Researcher: The target is an AraC effector-binding domain-containing protein from Chryseobacterium.

Target sequence: MNLKIKVTELQEMNLAAVMSLGIANVEPSYSILIDWAKTKRLFPKENVKMLSVYHDSFKVTPPDKVRIHACMLLDEPLKKQEGEVFPETIEAGKFIIGSGEVTLHDFEQCWVSLFLWMKENNYAVRKVFPFEIYHTNFKEHPEGKMLVDFCIPIH

Starting minibinder sequence: MPVTDEEFERALREALRRLREEYGLSDEELRRVARAIREFRRYVPGISAEELREILRDLAGPIAEGIREYGYDEGDLRRALMFYYVRRAPRKF

The two are predicted to dock like this:
Amino acid sequence: MNLKIKVTELQEMNLAAVMSLGIANVEPSYSILIDWAKTKRLFPKENVKMLSVYHDSFKVTPPDKVRIHACMLLDEPLKKQEGEVFPETIEAGKFIIGSGEVTLHDFEQCWVSLFLWMKENNYAVRKVFPFEIYHTNFKEHPEGKMLVDFCIPIH
Amino acid sequence: MPVTDEEFERALREALRRLREEYGLSDEELRRVARAIREFRRYVPGISAEELREILRDLAGPIAEGIREYGYDEGDLRRALMFYYVRRAPRKF
């Protein structure tokens, strides 16, 4: 596992979000989000930050009940819900961030490693949802890799 | 277009043949993989044949490694399929 791990302070993150109930709805939710973003002239753009925010854990939640929010980072807050797209805020504070180029089948191992690192270094998780940030400028890697930030909110 | 039962069974047979021929999985291991893939399908009823074949092709090596190196059971295999499926969405955009 090849994550570069740091602890850093992040400012408040304002997101446009679409809620997915169950794994089958994640792709449709991203499509809804992207269609909305196009009407706002927010997509396509270079350096767009897409996120998945995990409101439930796969460990304890059935695959058809897990809540995952498909999100886009906004420069300015969305003021009100627009159709299925709603404002979501990730509070400012301290985060453990693991960054790396990963394949789609590596994601669970990356999370396991990052949480173990947190425990070994005596950090405590906040009651805030973990998330992945996807960097779009690496979409077409020869090995199918994605550049991902795995983010754990901590105290 | 959701994968038909015929298309699903064809994709499954192709994936199991690859795992046997390229990775040497036993009959018991192949049955375990087949059960995981059938259960996975229940949670993604809209998956296309093309998507299913791509996922099974890309995960062949990781599945074999998971079984051999880490003793993956049916639940582990199903979870690997689900994690892969979820992350395909953001990669498309």
């Amino acid at each position: 596992m090849n994550l570069k791990i740091k602890v850093t302070e992040l400012q408040e993150m304002n997101l446009a979000a679409v809620m997915s109930l169950g794994i089958a709805n994640v792709e449709p939710s991203y499509s809804i989000l992207i269609d909305w973003a196009k009407t706002k002239r927010l997509f396509p753009k270079e350096n767009v930050k897409m996120l998945s925010v995990y409101h439930d854990s796969f460990k304890v939640t059935p695959p058809d009940k897990v809540r995952i929010h498909a999100c886009m980072l906004l420069d300015e807050p969305l003021k009100k819900q627009e159709g299925e797209v709603f404002p979501e805020t990730i509070e400012a504070g301290k985060f453990i961030i693991g960054s790396g180029e990963v394949t789609l089948h590596d994601f669970e191992q990356c999370w396991v490693s990052l949480f173990l690192w947190m425990k070994e270094n005596n950090y405590a998780v906040r009651k805030v949802f973990p998330f992945e940030i996807y960097h779009t400028n690496f979409k077409e890697h020869p090995e199918g890799k994605m550049l991902v930030d795995f983010c754990i909110p901590i105290h | 277009m959701p994968v038909t039962d015929e298309e699903f069974e064809r994709a499954l047979r192709e994936a199991l043949r690859r795992l046997r021929e390229e990775y040497g999985l036993s009959d018991e291991e192949l049955r375990r993989v087949a059960r995981a893939i059938r259960e996975f399908r229940r949670y993604v009823p809209g998956i296309s044949a093309e998507e299913l074949r791509e996922i099974l092709r890309d995960l062949a090596g990781p599945i074999a490694e998971g079984i051999r190196e880490y003793g993956y059971d049916e639940g582990d295999l199903r979870r690997a399929l689900m994690f892969y499926y979820v992350r395909r969405a953001p990669r498309k955009f």

Modeller: Every structure and binding outcome here is a computed prediction, not a measurement.

Researcher: Binder R91, in helix 4, lies against the target's L104 and M146. Assess whether R91→V damages binding.

Modeller: It doesn't; predicted binding is stable. Valine reaches both residues, suggesting that a nonpolar contact suffices, although binder R79 loses its salt bridge to target E108. The starting design remains the template.

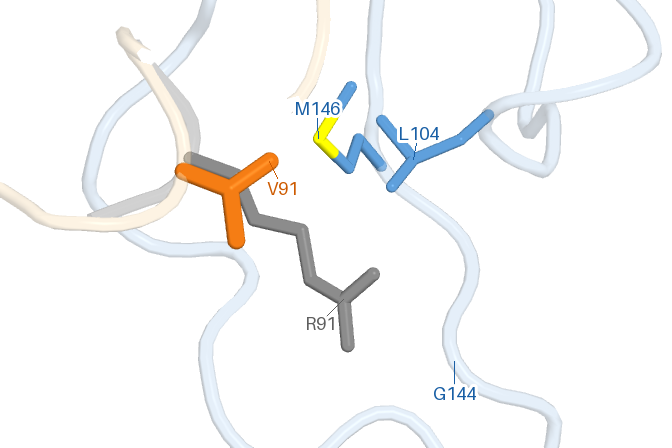
R91→V beside target L104, G144 and M146, with the old side chain gray, the new one orange and target residues blue. Throughout, dashed lines are the polar contacts of just the one model drawn; the text follows the consensus of the predictions, so the two can differ.

Researcher: Does M82→A disrupt association? That helix 4 methionine touches target I23 and P63.

Modeller: No, association is predicted to improve. Alanine keeps both contacts and adds target F58, perhaps because a small side chain lets the helix settle closer. This becomes the template.

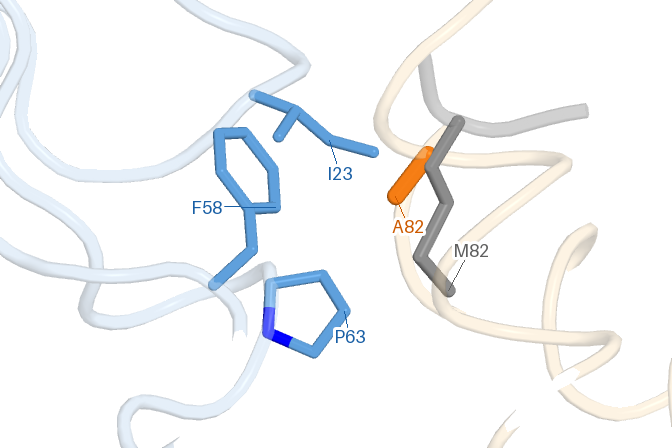
M82→A with target I23, F58 and P63.

Researcher: Predict the outcome of Y70→R, at a helix 3 position with no lasting target contact.

Modeller: Complex formation is predicted to be strongly disfavoured, so the tyrosine stays. The variant has no reliable placement on the target. Contacts don't explain this, though Y70 may support the binder's own fold.

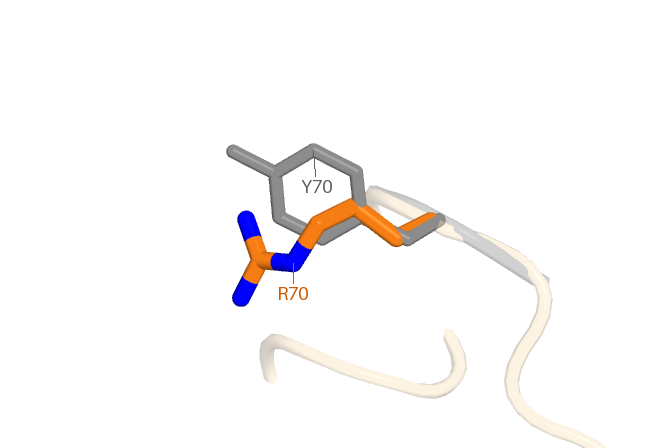
Y70→R overlaid on the template's pose, with no target residue near enough to draw.

Researcher: Binder P90 meets target Y30 and Y134. What's P90→V likely to do to binding?

Modeller: Likely enhance it. Valine retains both aromatic partners, while binder F93 gains target E27 and binder A89 loses target V26. Replacing proline restores a backbone hydrogen-bond donor, which may steady helix 4. The template takes V90.

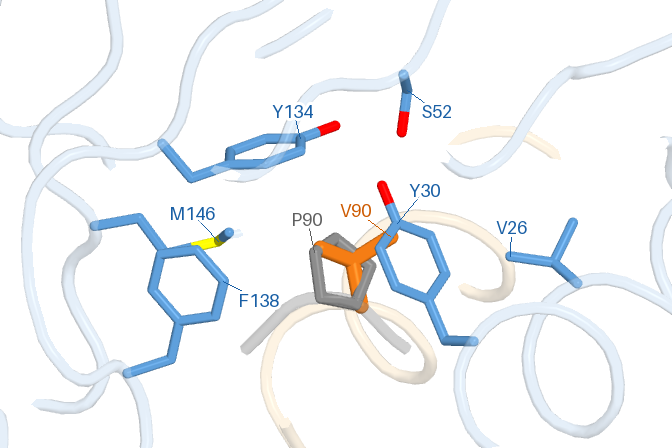
P90→V among target V26, Y30, Y134 and M146.

Researcher: Assess whether V44→F harms binding. This binder loop valine rests on target I23 and A24.

Modeller: It does; modelled binding suffers, and valine is kept. Phenylalanine holds neither contact, and binder A82 loses target I23 and P63, despite new helix 3 contacts with target F107. The ring may be too bulky for this spot.

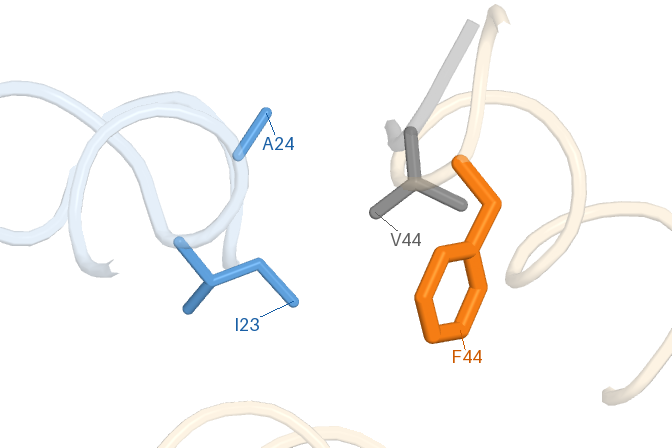
V44→F near target I23 and A24.

Researcher: Binder F83, in helix 4, touches target F58 and E108. Does F83→Q disrupt association?

Modeller: No, the prediction is that it promotes association. Glutamine keeps both neighbours and hydrogen-bonds to E108, while binder V90 gains target M146. An amide probably suits that carboxylate better than a nonpolar ring does. Q83 joins the template.

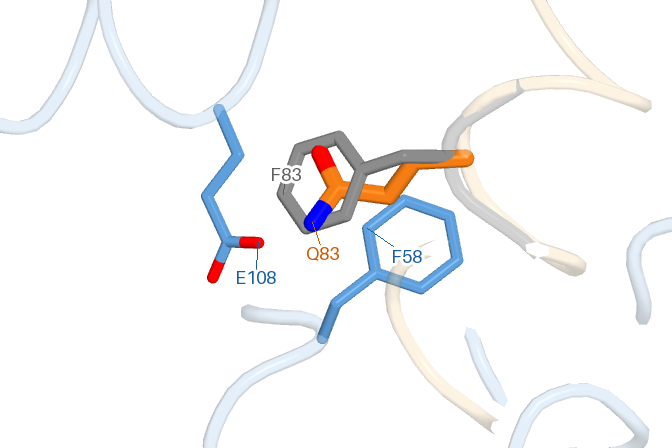
F83→Q with target F58 and E108.

Researcher: Predict the effect of K92→E, where the binder's lysine forms a salt bridge with target E27.

Modeller: The complex is predicted to be disfavoured. Glutamate hardly reaches E27, and binder R91 loses its contacts with target G144 and M146. Trading an attractive charge pair for a repulsive one is the likely cause. The template keeps K92.

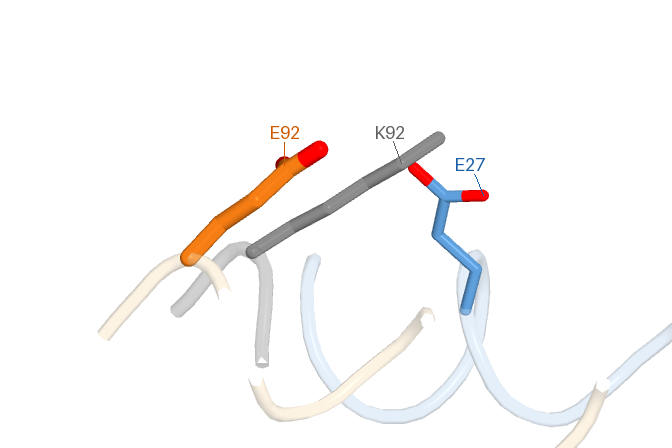
K92→E beside target E27.

Researcher: What's R78→M likely to do? This helix 4 arginine only grazes target P63.

Modeller: Likely nothing, so the template stands. Methionine settles against P63, but binder V44 loses target A24 and binder R79 loses its salt bridge to target E108. The gain and losses may cancel.

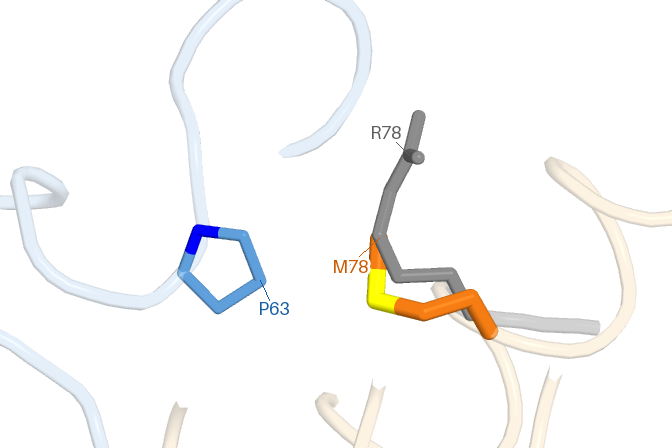
R78→M beside target P63.

Researcher: Binder R87 hydrogen-bonds to target Y54, forms a salt bridge with E132 and lies against F107. Assess whether R87→F damages binding.

Modeller: It does; predicted binding weakens, and arginine stays. The ring touches target T103, L104, F107 and M146, but cannot replace the polar bonds to Y54 and E132. Binder R79 and Q83 also lose their bonds to target E108. Extra nonpolar contact apparently fails to compensate.

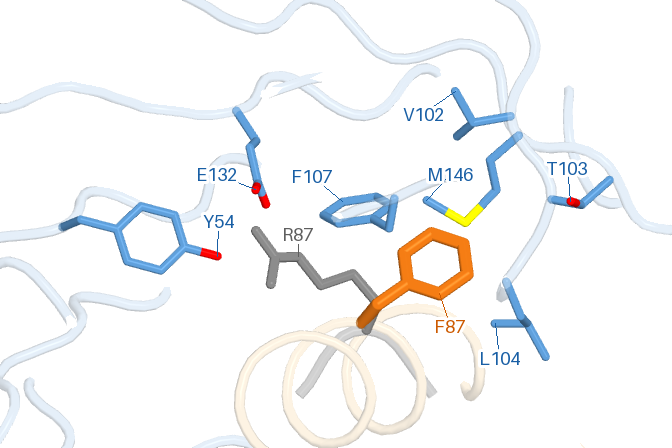
R87→F among target Y54, L104, F107, E132 and M146.

Researcher: Does V44→S, at the loop valine touching target I23 and A24, disrupt association?

Modeller: Yes, association is predicted to weaken. Serine, like phenylalanine, makes no persistent target contact. Together they suggest that this patch needs a side chain both compact and nonpolar. V44 remains.

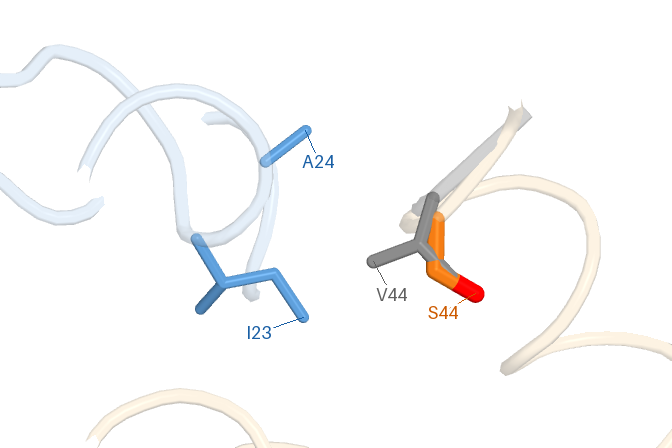
V44→S near target I23 and A24.

Researcher: Predict how A82→L affects complex formation. The binder's alanine contacts target I23, F58 and P63.

Modeller: It is predicted to be heavily disfavoured, so A82 stays. Leucine keeps I23 and P63 but loses F58, binder Q83 parts from target E108, and binder V44 from target A24. Alanine also outdoes methionine, so space is probably tight, and branched leucine may fit worse than flexible methionine.

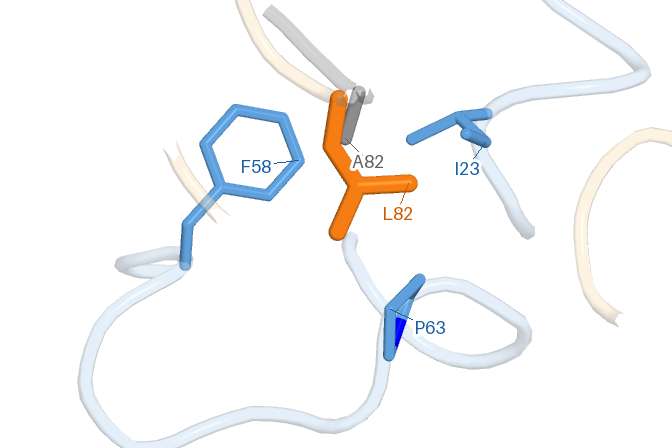
A82→L with target I23, F58 and P63.

Researcher: What's R87→H likely to do, given that arginine's contacts with target Y54, F107 and E132?

Modeller: Likely very little, and the template retains arginine. Histidine hydrogen-bonds to both Y54 and E132, and touches F107 and Y134. Set beside phenylalanine, this suggests that satisfying the two polar partners matters more than a full positive charge.

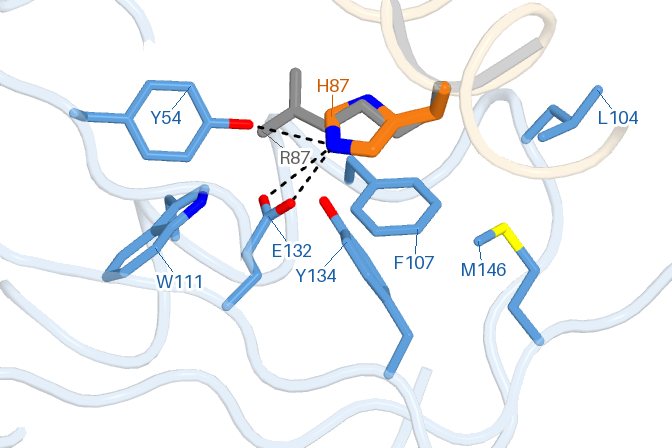
R87→H among target Y54, F107, E132 and Y134.

Researcher: Binder E51, in helix 3, sits near the similarly charged target E27. Assess whether E51→S hurts binding.

Modeller: It doesn't; computed binding holds steady, leaving the template unchanged. Serine removes the like-charge pairing and makes no regular target contact. The repulsion is presumably weak, perhaps screened by water.

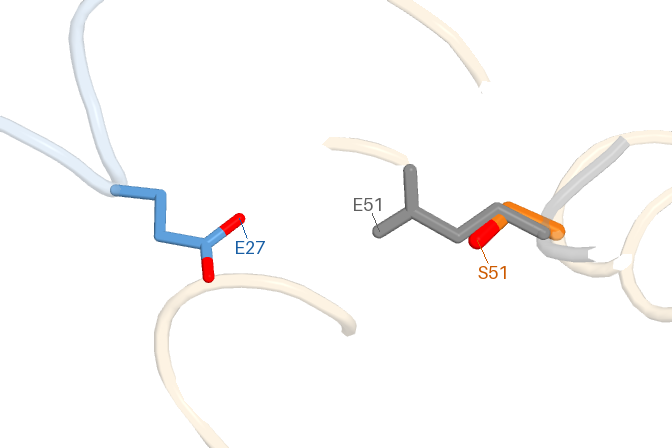
E51→S near target E27.

Researcher: Does R88→L disrupt association? This helix 4 arginine just brushes target L104.

Modeller: No, predicted association is essentially unaffected, and R88 stays. Leucine rests on L104, and binder D58 and L59 gain target H105. However, binder Q83 and R91 lose hydrogen bonds to target E108 and the G144 backbone, which may offset those gains.

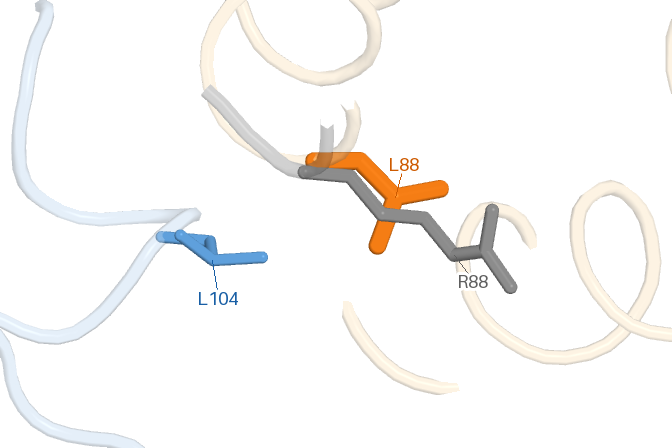
R88→L beside target L104.

Researcher: Predict the outcome of V86→E. This helix 4 valine nestles against target I23, V26 and I68.

Modeller: Complex formation is predicted to be disfavoured, so valine is retained. Glutamate keeps V26 and I68 and hydrogen-bonds to target Y54, but loses I23 and approaches the negative E132. Placing a charge in this nonpolar pocket, beside another acid, probably costs more than the hydrogen bond returns.

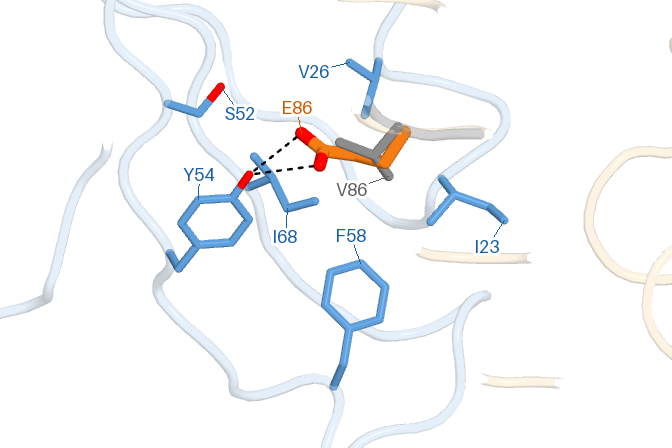
V86→E among target I23, V26, Y54 and I68.

Researcher: What's R88→Q likely to do, at the arginine that skims target L104?

Modeller: Likely nothing much, and it isn't adopted. Glutamine contacts L104, while binder Q83 and R91 again lose their hydrogen bonds. Arginine, leucine and glutamine fare alike, suggesting a tolerant position.

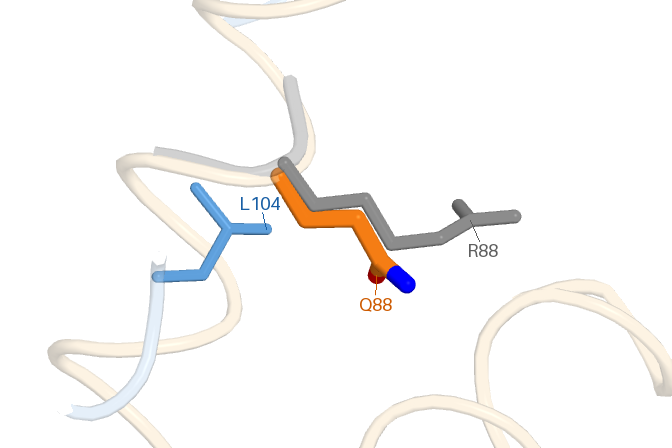
R88→Q beside target L104.

Researcher: Which design is best overall?

Modeller: The template carrying M82→A + F83→Q + P90→V. It is predicted to bind far better than the starting design, with a confidently modelled interface.

Final sequence: MPVTDEEFERALREALRRLREEYGLSDEELRRVARAIREFRRYVPGISAEELREILRDLAGPIAEGIREYGYDEGDLRRALAQYYVRRAVRKF

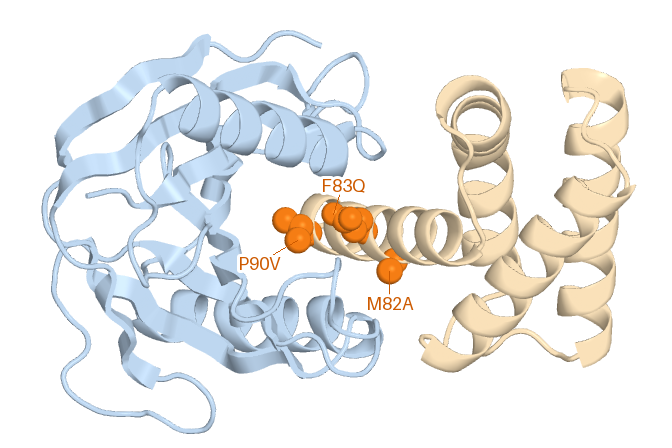
The whole final complex, with the target pale blue, the binder pale orange and side chains differing from the start as orange spheres.

Researcher: What does this target want from a binder?

Modeller: The predictions favour an interface carried by binder helix 4, with compact nonpolar side chains at key positions: alanine at 82 against target I23, F58 and P63, valine at 86 against I23, V26 and I68, and valine at 90 against Y30, Y134 and M146. The loop valine at binder 44 also covers I23.

They also favour partners for the target's acids: glutamine at binder 83 for E108, arginine or histidine at 87 for E132 and neighbouring Y54, and lysine at 92 for E27. Binder positions 51, 78, 88 and 91 tolerate the substitutions tried, and extra contacts alone need not help.

The predictions argue against bulk at binder 82, large or polar residues at 44, negative charge at 86 or 92, and a ring that cannot hydrogen-bond at 87. They also favour keeping binder Y70, although it makes no sustained contact with the target.